The binder covers a patch of mycothiol acetyltransferase where the edge of the N-terminal strand runs beside a helix, with hydrophobic side chains between them and charged ones around the rim. Nothing here has been made or tested in a lab: all structures and binding effects are computed.

Target sequence: MIEIRRAKEQDMEGINNLLMQVCLVHHKGRPDLFKYGAKKYTDDQLRAIIHDSQRPIFTAVDENETVLGYAFCIFQQHIDDNILTDIKTLYIDDLCVDENLRGQHIGRRLYEAVLSFAREQHCYNVTLNVWSLNEPAMRFYQSCGLTPQKVGMETIL

Starting binder: GTLRVRVRNESGDVDEVELEVDEEDDDQDRPKDVKRYVNSDGDDVTVKVYLKRDEDDPDEWYFLVVIRRSGSDDIRFLFIDYER

The two are predicted to dock like this:
């Protein structure tokens, strides 16, 4: 049995362990953009996010409350913009599953929970970005039914 | 059949919720049962159960139990494996 719930302060150690896994993957893919061994959030920053209703974090936990994965989300809306409508978006900033637990459907279950939460919160859509070199993540999200919204382009000088 | 789910409130008290599931109803989008109650903290709680097919392994099914307290964004999702 897997439970997906809002992150609590008790989850911080498990979340930090997974954040380090993600940071290493990013550094390996683009060492010009991502520092080696850097901590994405201080403990004070992470604690603040956990209590921020505009930046919900979901954790997947087992029966022992061990963190198996997470999803960092951000509500977005453009109020009174000159050209954009005021649709409400839930942006998935980071979704991670422990590398030793892949093949147990945790990633799809996390995404499903986020999608259900977004619907309940009256979001128009759920969005995310995928680094172009991360083919497994691209295939995963396509299998979840997501389609490209826009493409970030780069030329290095 | 009957699915029993234990729901812990913020004070640590546990409510046992019984959900009736028609396992022959393959509609994945309709909740099979909905229970509503007031817990010992005075919160209105809604519990819904769905019977879902795993999109990665289409021969596998599971129960999705969604637990929400009224007026709260604290929502919980329980994934319970089910063999058909």
């Amino acid at each position: 049995m897997i439970e997906i719930r809002r992150a609590k302060e008790q989850d911080m150690e498990g979340i930090n362990n997974l954040l380090m896994q993600v940071c290493l993957v990013h550094h390996k893919g683009r060492p010009d953009l991502f520092k080696y061994g850097a901590k994405k959030y201080t403990d004070d920053q992470l604690r603040a996010i956990i209590h921020d209703s505009q930046r919900p974090i979901f954790t997947a936990v087992d029966e022992n409350e061990t963190v198996l994965g997470y999803a960092f989300c951000i509500f977005q809306q453009h109020i009174d913009d000159n050209i954009l409508t005021d649709i409400k978006t839930l942006y998935i900033d980071d979704l991670c599953v422990d590398e030793n637990l892949r093949g147990q459907h945790i990633g799809r279950r996390l995404y499903e929970a986020v999608l259900s939460f977004a619907r309940e919160q009256h979001c128009y859509n759920v969005t995310l970005n995928v680094w172009s070199l991360n083919e497994p993540a691209m295939r995963f999200y396509q299998s979840c039914g997501l389609t490209p919204q826009k493409v970030g382009m780069e030329t290095i000088l | 059949g009957t699915l029993r789910v234990r729901v812990r409130n913020e004070s640590g008290d546990v409510d046992e919720v019984e959900l009736e599931v028609d396992e022959e109803d393959d509609d994945q989008d309709r909740p099979k049962d909905v229970k509503r109650y007031v817990n010992s903290d005075g919160d209105d709680v809604t519990v819904k159960v769905y019977l879902k097919r795993d999109e990665d392994d289409p021969d596998e099914w599971y129960f999705l139990v969604v637990i929400r307290r009224s007026g709260s964004d604290d929502i919980r999702f329980l994934f319970i494996d089910y063999e058909r």

In the starting model, the binder's sixth strand pairs with the target's edge strand at Ile2 and Ile4, while its fifth strand and a nearby loop face the helix.

## Mutant 1: R76A and F77I

The binder's Arg76 forms a salt bridge with target Glu3. Phe77 hydrogen-bonds backbone to backbone with target Ile4 and rests against Ile4, Ala113 and Ser116. In this mutant, predicted binding is greatly diminished.

The model cannot place the binder reliably, so there are no new contacts to read. Losing an aromatic ring between strand and helix is a plausible cause, but the salt bridge goes at the same time.

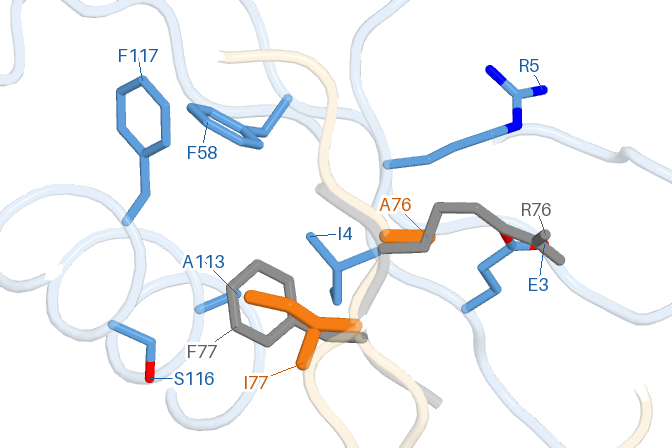
F77I and R76A near target Glu3, Ile4, Ala113 and Ser116, with old side chains in gray, new ones in orange and target residues in blue. Throughout, dashed lines are the polar contacts of just the one model drawn; only those that persist from model to model count as bonds in the text.

## Mutant 2: R76S and L78N

Back on the starting design, binder Arg76 and Leu78 both contact target Glu3, one by charge and one by packing. Carrying R76S and L78N, the binder is predicted to be weaker than the start.

Ser76 touches Glu3 and Arg5 without a salt bridge, and Asn78 only grazes Ile2 and Glu3. Binder Phe77 gains contacts, but Tyr62 loses its hydrogen bond to target Glu112. Small polar residues may cover the edge strand less well.

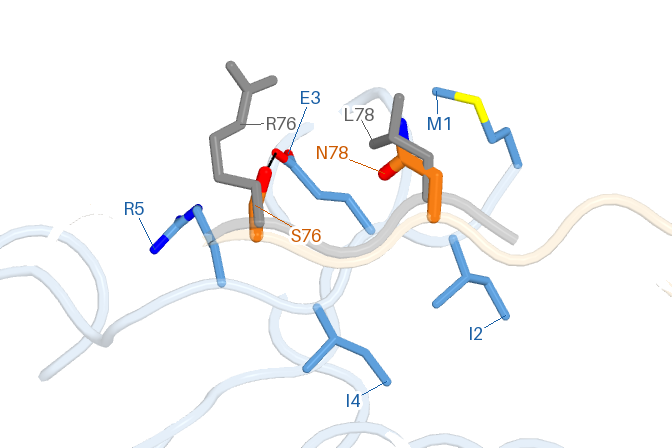
R76S and L78N beside target Ile2, Glu3 and Arg5.

## Mutant 3: E55Q

Binder Glu55 sits in a loop, salt-bridged to target Arg108. Status of E55Q: predicted affinity is about that of the start, which remains the best design so far.

Gln55 keeps the packing against Arg108 and hydrogen-bonds to it. The charge seems dispensable, perhaps because neighboring Asp56 also pairs with that arginine.

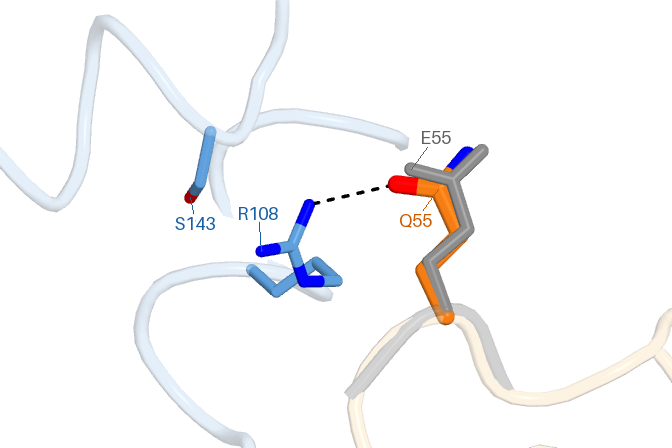
E55Q beside target Arg108 and Ser143.

## Mutant 4: L64F and F79I

Binder Leu64, on the fifth strand, has no lasting contact with the target. Phe79 makes a backbone hydrogen bond to target Ile2 and leans on Ile4 and Arg109. With these mutations, predicted binding is enhanced, and this becomes the best design so far.

Phe64 reaches Ala113 and Ser116, whose small side chains leave room for a ring against the helix. Ile79 keeps the backbone bond and the Arg109 contact but loses Ile4, and binder Asp81 loses its salt bridge to Arg109. The added packing is an attractive explanation, though neither mutation is tried alone.

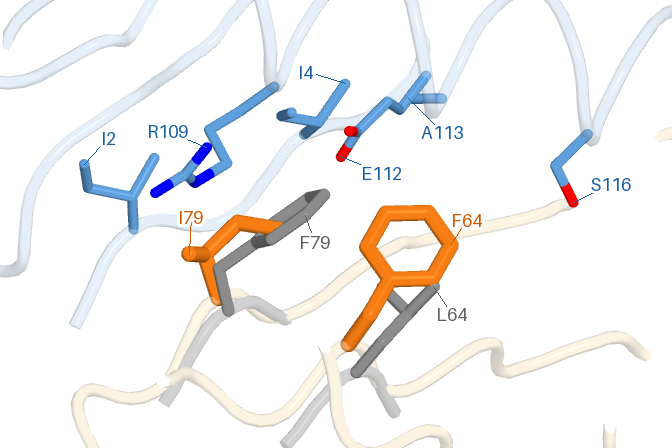
L64F and F79I near target Ile2, Ile4, Arg109, Ala113 and Ser116.

## Mutant 5: D73E and I79M

Binder Asp73 pairs with target Arg6 from a loop, while Ile79 contacts Ile2 and Arg109. Carrying D73E and I79M, the binder is expected to be weaker than the best design so far.

Glu73 merely brushes Arg6 and Ser53. Met79 recovers the Ile4 contact, and the Asp81 salt bridge returns. The longer acid may be poorly placed for Arg6, or flexible methionine may suit a strand less than isoleucine does.

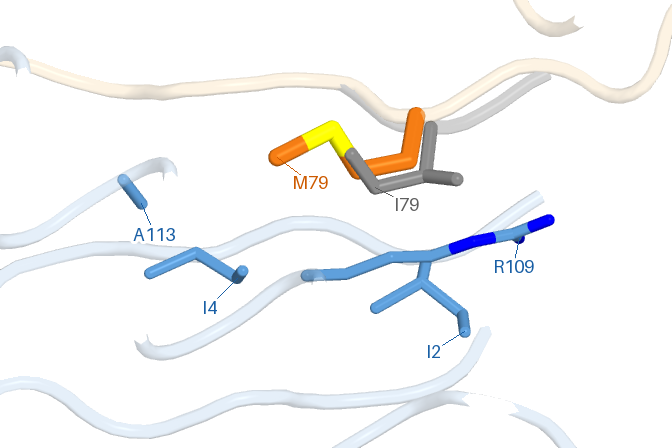
I79M near target Ile2, Ile4, Arg109 and Ala113.

## Mutant 6: R68H and I79Q

Binder Arg68 forms a salt bridge with target Glu120, and Ile79 lies against Arg109. Status of this pair: computed affinity is lower than in the best design so far.

His68, shorter and mostly uncharged, hardly reaches Glu120. Gln79 keeps the strand pairing and adds a hydrogen bond to the backbone of Arg109. That apparently cannot offset the lost salt bridge, the cost of a polar group in a largely hydrophobic spot, or both.

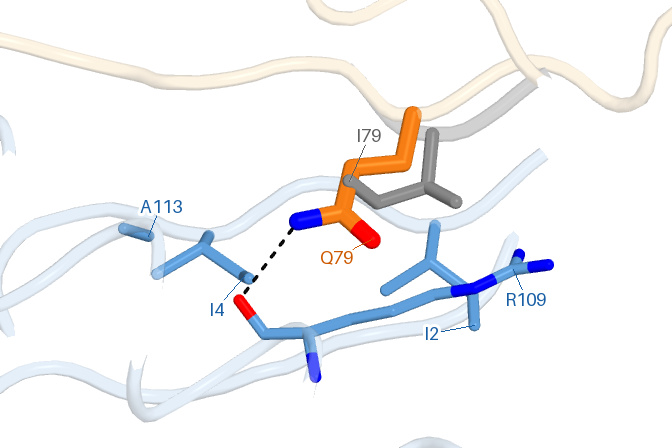
I79Q near target Ile2, Ile4, Arg109 and Ala113.

## Mutant 7: D56T and I79Q

Binder Asp56 touches target His105 and pairs with Arg108, while Ile79 again starts against Ile2 and Arg109. This mutant's predicted binding is sharply diminished.

Thr56 hydrogen-bonds to His105 but gives up Arg108, and Gln79 behaves as before. The drop is larger than when I79Q accompanies R68H, suggesting that the acid at position 56 matters.

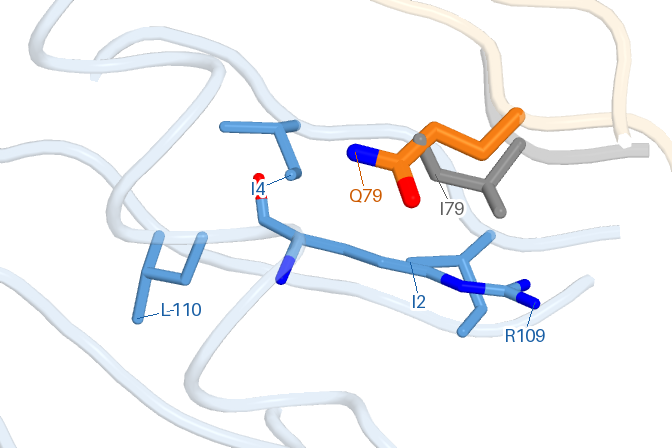
I79Q near target Ile2, Ile4, Arg109 and Leu110.

## Mutant 8: Y62R and I79D

Binder Tyr62 hydrogen-bonds to target Glu112 and, like Ile79, rests against Arg109. Carrying Y62R and I79D, the binder is predicted to be much weaker than the best design so far.

No trustworthy binding pose emerges. The new charges might seem to complement Glu112 and Arg109, but partly burying charges is costly, and aspartate is a poor strand former. Either mutation could be responsible.

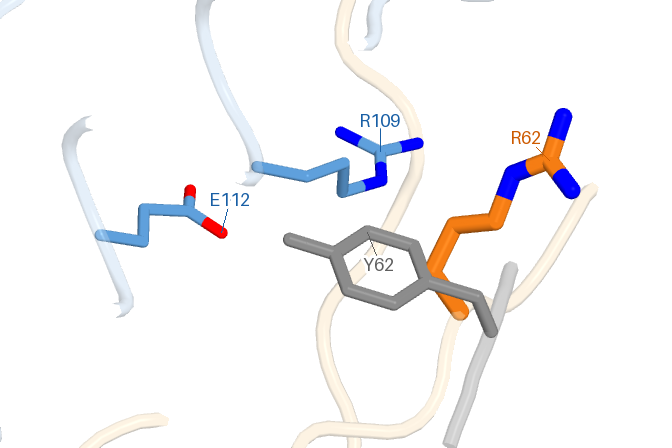
Y62R, with the mutant laid onto the earlier design's pose, beside target Arg109 and Glu112.

## Mutant 9: D57E and I75L

Binder Asp57 just skims target His105, while Ile75 nestles against Phe58 and Phe117. Status of D57E with I75L: predicted affinity is retained, and the mutations are not kept.

Glu57 remains marginal. Leu75 holds Phe117 and trades Phe58 for Glu120, while binder Asp74 gains a salt bridge to Arg6. This aromatic patch seems to accept either aliphatic shape.

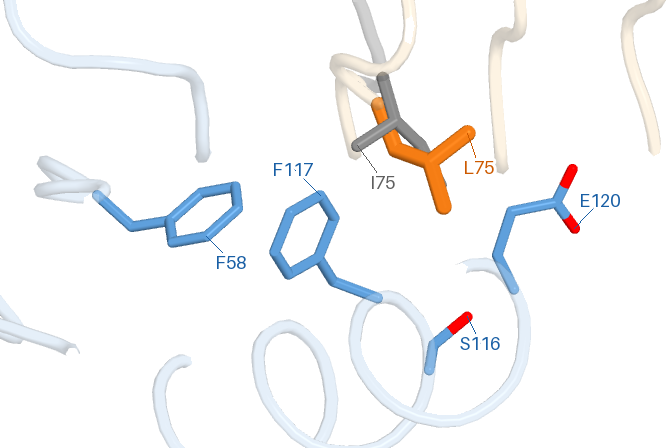
I75L near target Phe58, Ser116, Phe117 and Glu120.

## Mutant 10: I79V

Binder Ile79 supplies the backbone bond to target Ile2 and the packing against Arg109. In mutant I79V, modelled binding is preserved, so isoleucine stays.

Valine makes the same contacts. Both residues are hydrophobic, β-branched and comfortable in strands, and the extra carbon of isoleucine appears to add little.

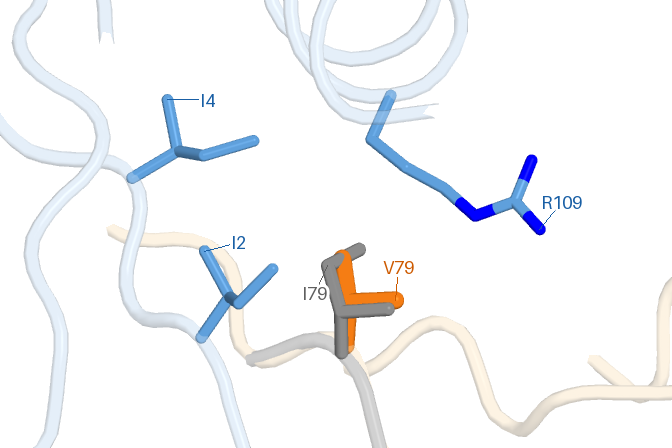
I79V near target Ile2, Ile4 and Arg109.

## Mutant 11: D73Y

Binder Asp73 is salt-bridged to target Arg6. Carrying D73Y, the binder is predicted to be weaker than the best design so far.

Tyr73 offers Arg6 only a backbone hydrogen bond. This single mutation points to the value of the salt bridge, and fits the earlier result with Glu73, which also fails to form it.

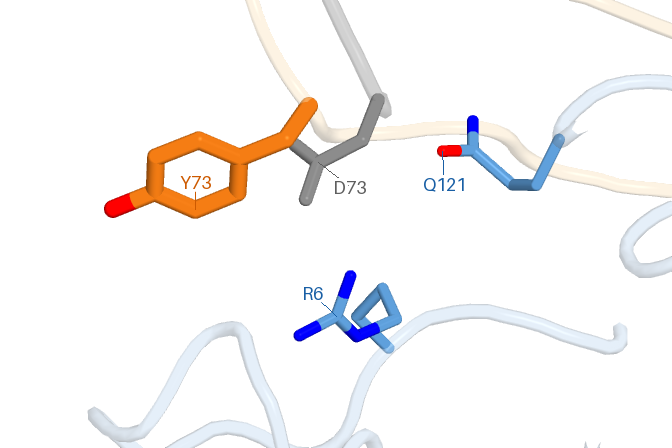
D73Y near target Arg6 and Gln121.

## Mutant 12: E55K and R76H

In the best design so far, binder Glu55 only leans on target Arg108, while Arg76 pairs with Glu3 and touches Arg5. Status of E55K with R76H: computed affinity is essentially unchanged, and neither is carried forward.

Lys55 still lies against Arg108 despite the like charge, and His76 contacts Glu3 and Arg5 without a salt bridge. Neither original charge looks essential here, so the losses in the first two mutants may owe more to positions 77 and 78.

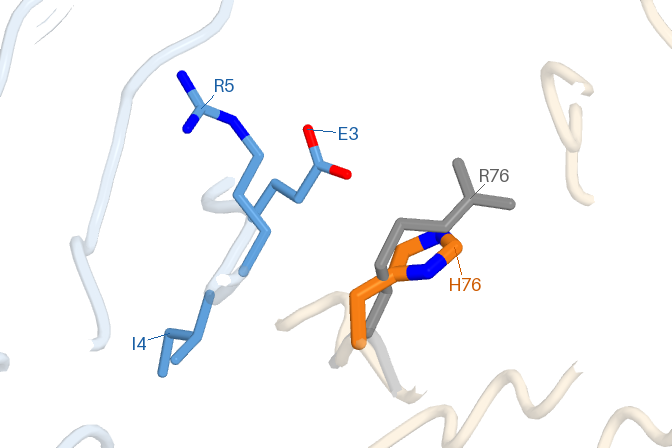
R76H beside target Glu3, Ile4 and Arg5.

## Mutant 13: D81P

Binder Asp81, near the end of the sixth strand, currently has no stable target contact. With D81P, predicted binding is enhanced, making this the best design so far.

Pro81 itself only grazes target Met1. The gains appear elsewhere: binder Lys52 pairs with Glu112, Glu55 pairs with Arg109, and Tyr62 adds a hydrogen bond to Arg109. Proline may stiffen the strand's end, or removing the aspartate may free Arg109 for other partners.

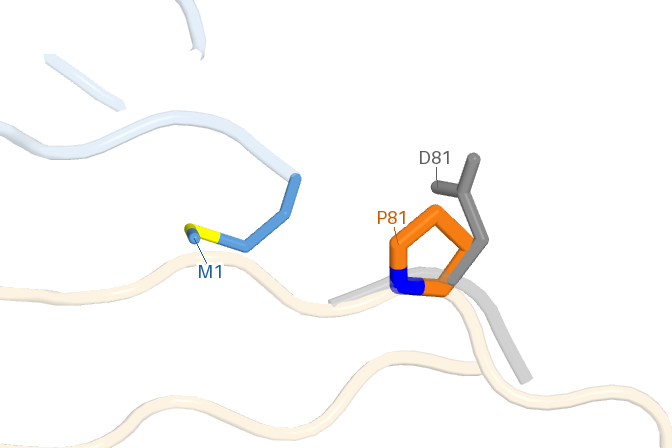
D81P beside target Met1.

## Mutant 14: K52Y and Y62H

Binder Lys52 forms a salt bridge with target Glu112, and Tyr62 lies against and hydrogen-bonds to both Arg109 and Glu112. Carrying K52Y and Y62H, the binder is expected to be weaker than the best design so far.

Tyr52 touches Glu112 but has no charge to pair with it. His62 keeps the hydrogen bond to Glu112 and loses the one to Arg109, while binder Glu55 replaces Asp56 as the partner of Arg108. The thinner polar network probably accounts for the loss.

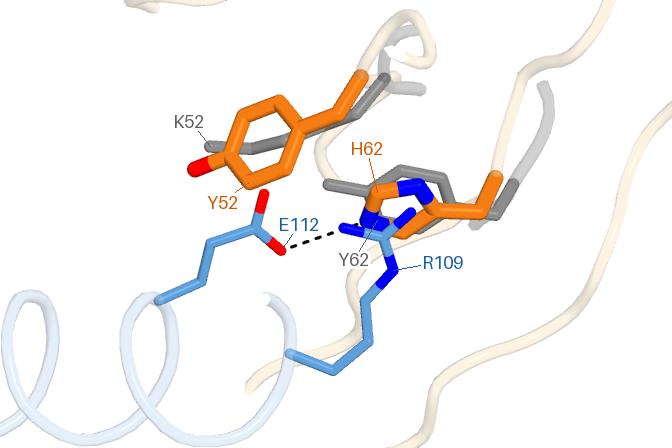
Y62H and K52Y beside target Arg109 and Glu112.

## Mutant 15: R68K and S70E

Binder Arg68 lies along target Glu120 and pairs with it, while Ser70 sits in a loop with no persistent contact. Status of R68K with S70E: predicted affinity improves, and this is now the best design so far.

Lys68 keeps the salt bridge, binder Ile75 gains contact with Glu120, and Glu70 still has no steady partner. The slimmer lysine may leave room for Ile75, but the contacts do not clearly explain the gain or assign it to either mutation.

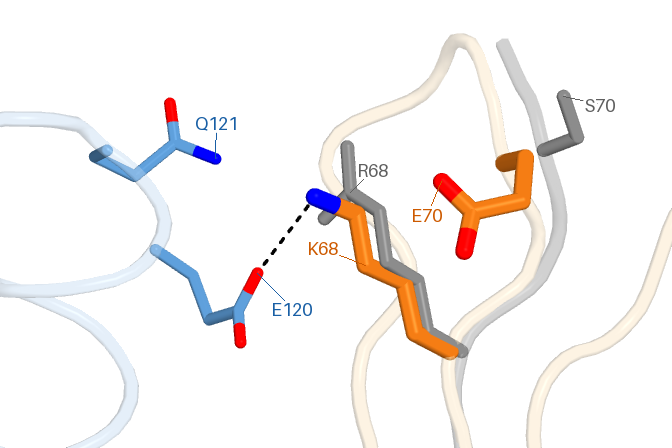
R68K and S70E near target Glu120 and Gln121.

## Mutant 16: D54P and P81A

Binder Asp54 touches target His105 and pairs with Arg109, while Pro81 lightly brushes Met1. In this mutant, computed binding is diminished.

Neither Pro54 nor Ala81 holds a contact, and binder Lys52 and Glu55 let go of Glu112 and Arg108, respectively. Proline removes an acid and may distort the loop, though giving up Pro81 could also contribute.

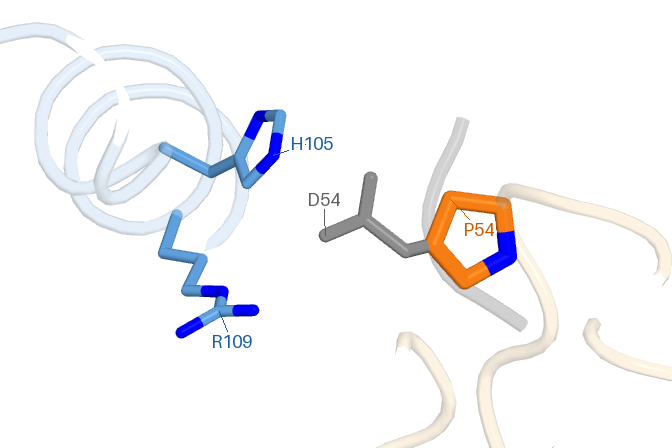
D54P near target His105 and Arg109.

## Mutant 17: Y62W and L78I

Binder Tyr62 hydrogen-bonds to target Arg109 and Glu112, and Leu78 rests on Glu3. Carrying Y62W and L78I, the binder is predicted to be weaker than the best design so far.

Trp62 covers both residues but hydrogen-bonds to neither, and the salt bridges from binder Lys52 and Glu55 disappear. Ile78 keeps Glu3 and adds Met1. The likelier cause is at position 62, where the tyrosine hydroxyl can both donate and accept hydrogen bonds.

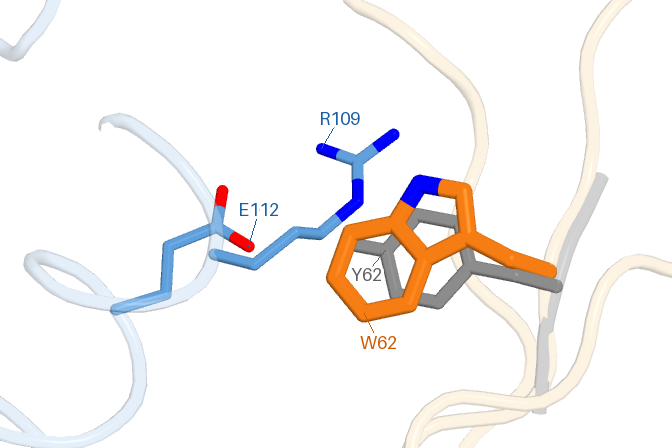
Y62W beside target Arg109 and Glu112.

## Mutant 18: K68Y

Binder Lys68 is salt-bridged to target Glu120. Status of K68Y: predicted affinity is diminished relative to the best design so far.

Tyr68 touches Glu120 without pairing with it, and Ile75 loses its contact there. Binder Lys48 picks up a salt bridge to Glu120, apparently without making up the difference. Together with the His68 mutant, this suggests that position 68 needs a long, positive side chain.

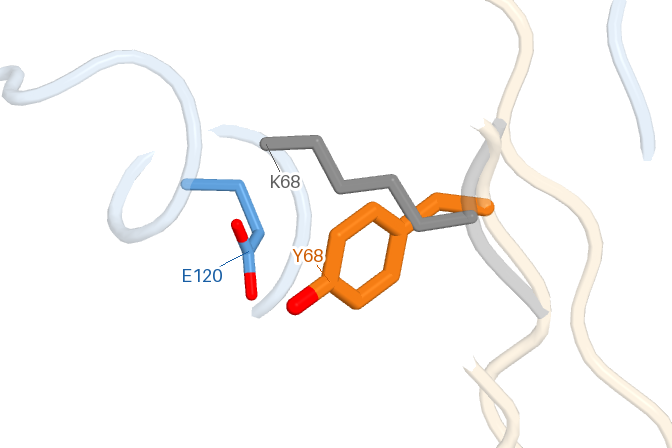
K68Y beside target Glu120.

## What this target wants

The best design overall is mutant 15, which carries L64F, R68K, S70E, F79I and D81P. It is predicted to bind far better than the start, with a confidently modelled interface.

Final binder: GTLRVRVRNESGDVDEVELEVDEEDDDQDRPKDVKRYVNSDGDDVTVKVYLKRDEDDPDEWYFFVVIKREGSDDIRFLIIPYER

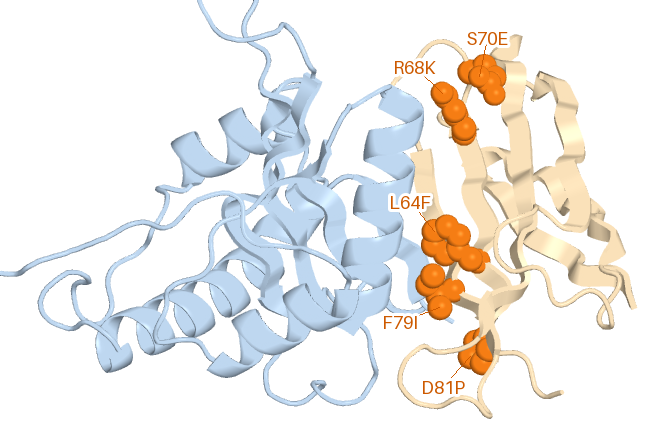
The final complex, with the target in pale blue, the binder in pale orange and side chains that differ from the start as orange spheres.

The predictions favor a binder strand that pairs with target Ile2 and Ile4 through the backbone at positions 79 and 77, with hydrophobic side chains alongside. Phe64 and Phe77 cover target Ala113 and Ser116, isoleucine or leucine at 75 meets Phe117, and isoleucine or valine suits 79. Proline is favored over aspartate at 81, probably for indirect reasons.

Around that center, the models favor complementary polar groups. Binder Asp73 pairs with target Arg6, Asp56 with Arg108, Asp54 with Arg109, Lys52 with Glu112, and lysine or arginine at 68 with Glu120. Tyr62 links Arg109 and Glu112. Positions 55, 57 and 76 look more forgiving.

The predictions argue against trading the salt bridges at 68 and 73 for aromatic bulk. With less certainty, since these mutations come in pairs, they also disfavor replacing Tyr62 or Phe77, removing the acids at 54 and 56, and putting polar residues at 78 or 79.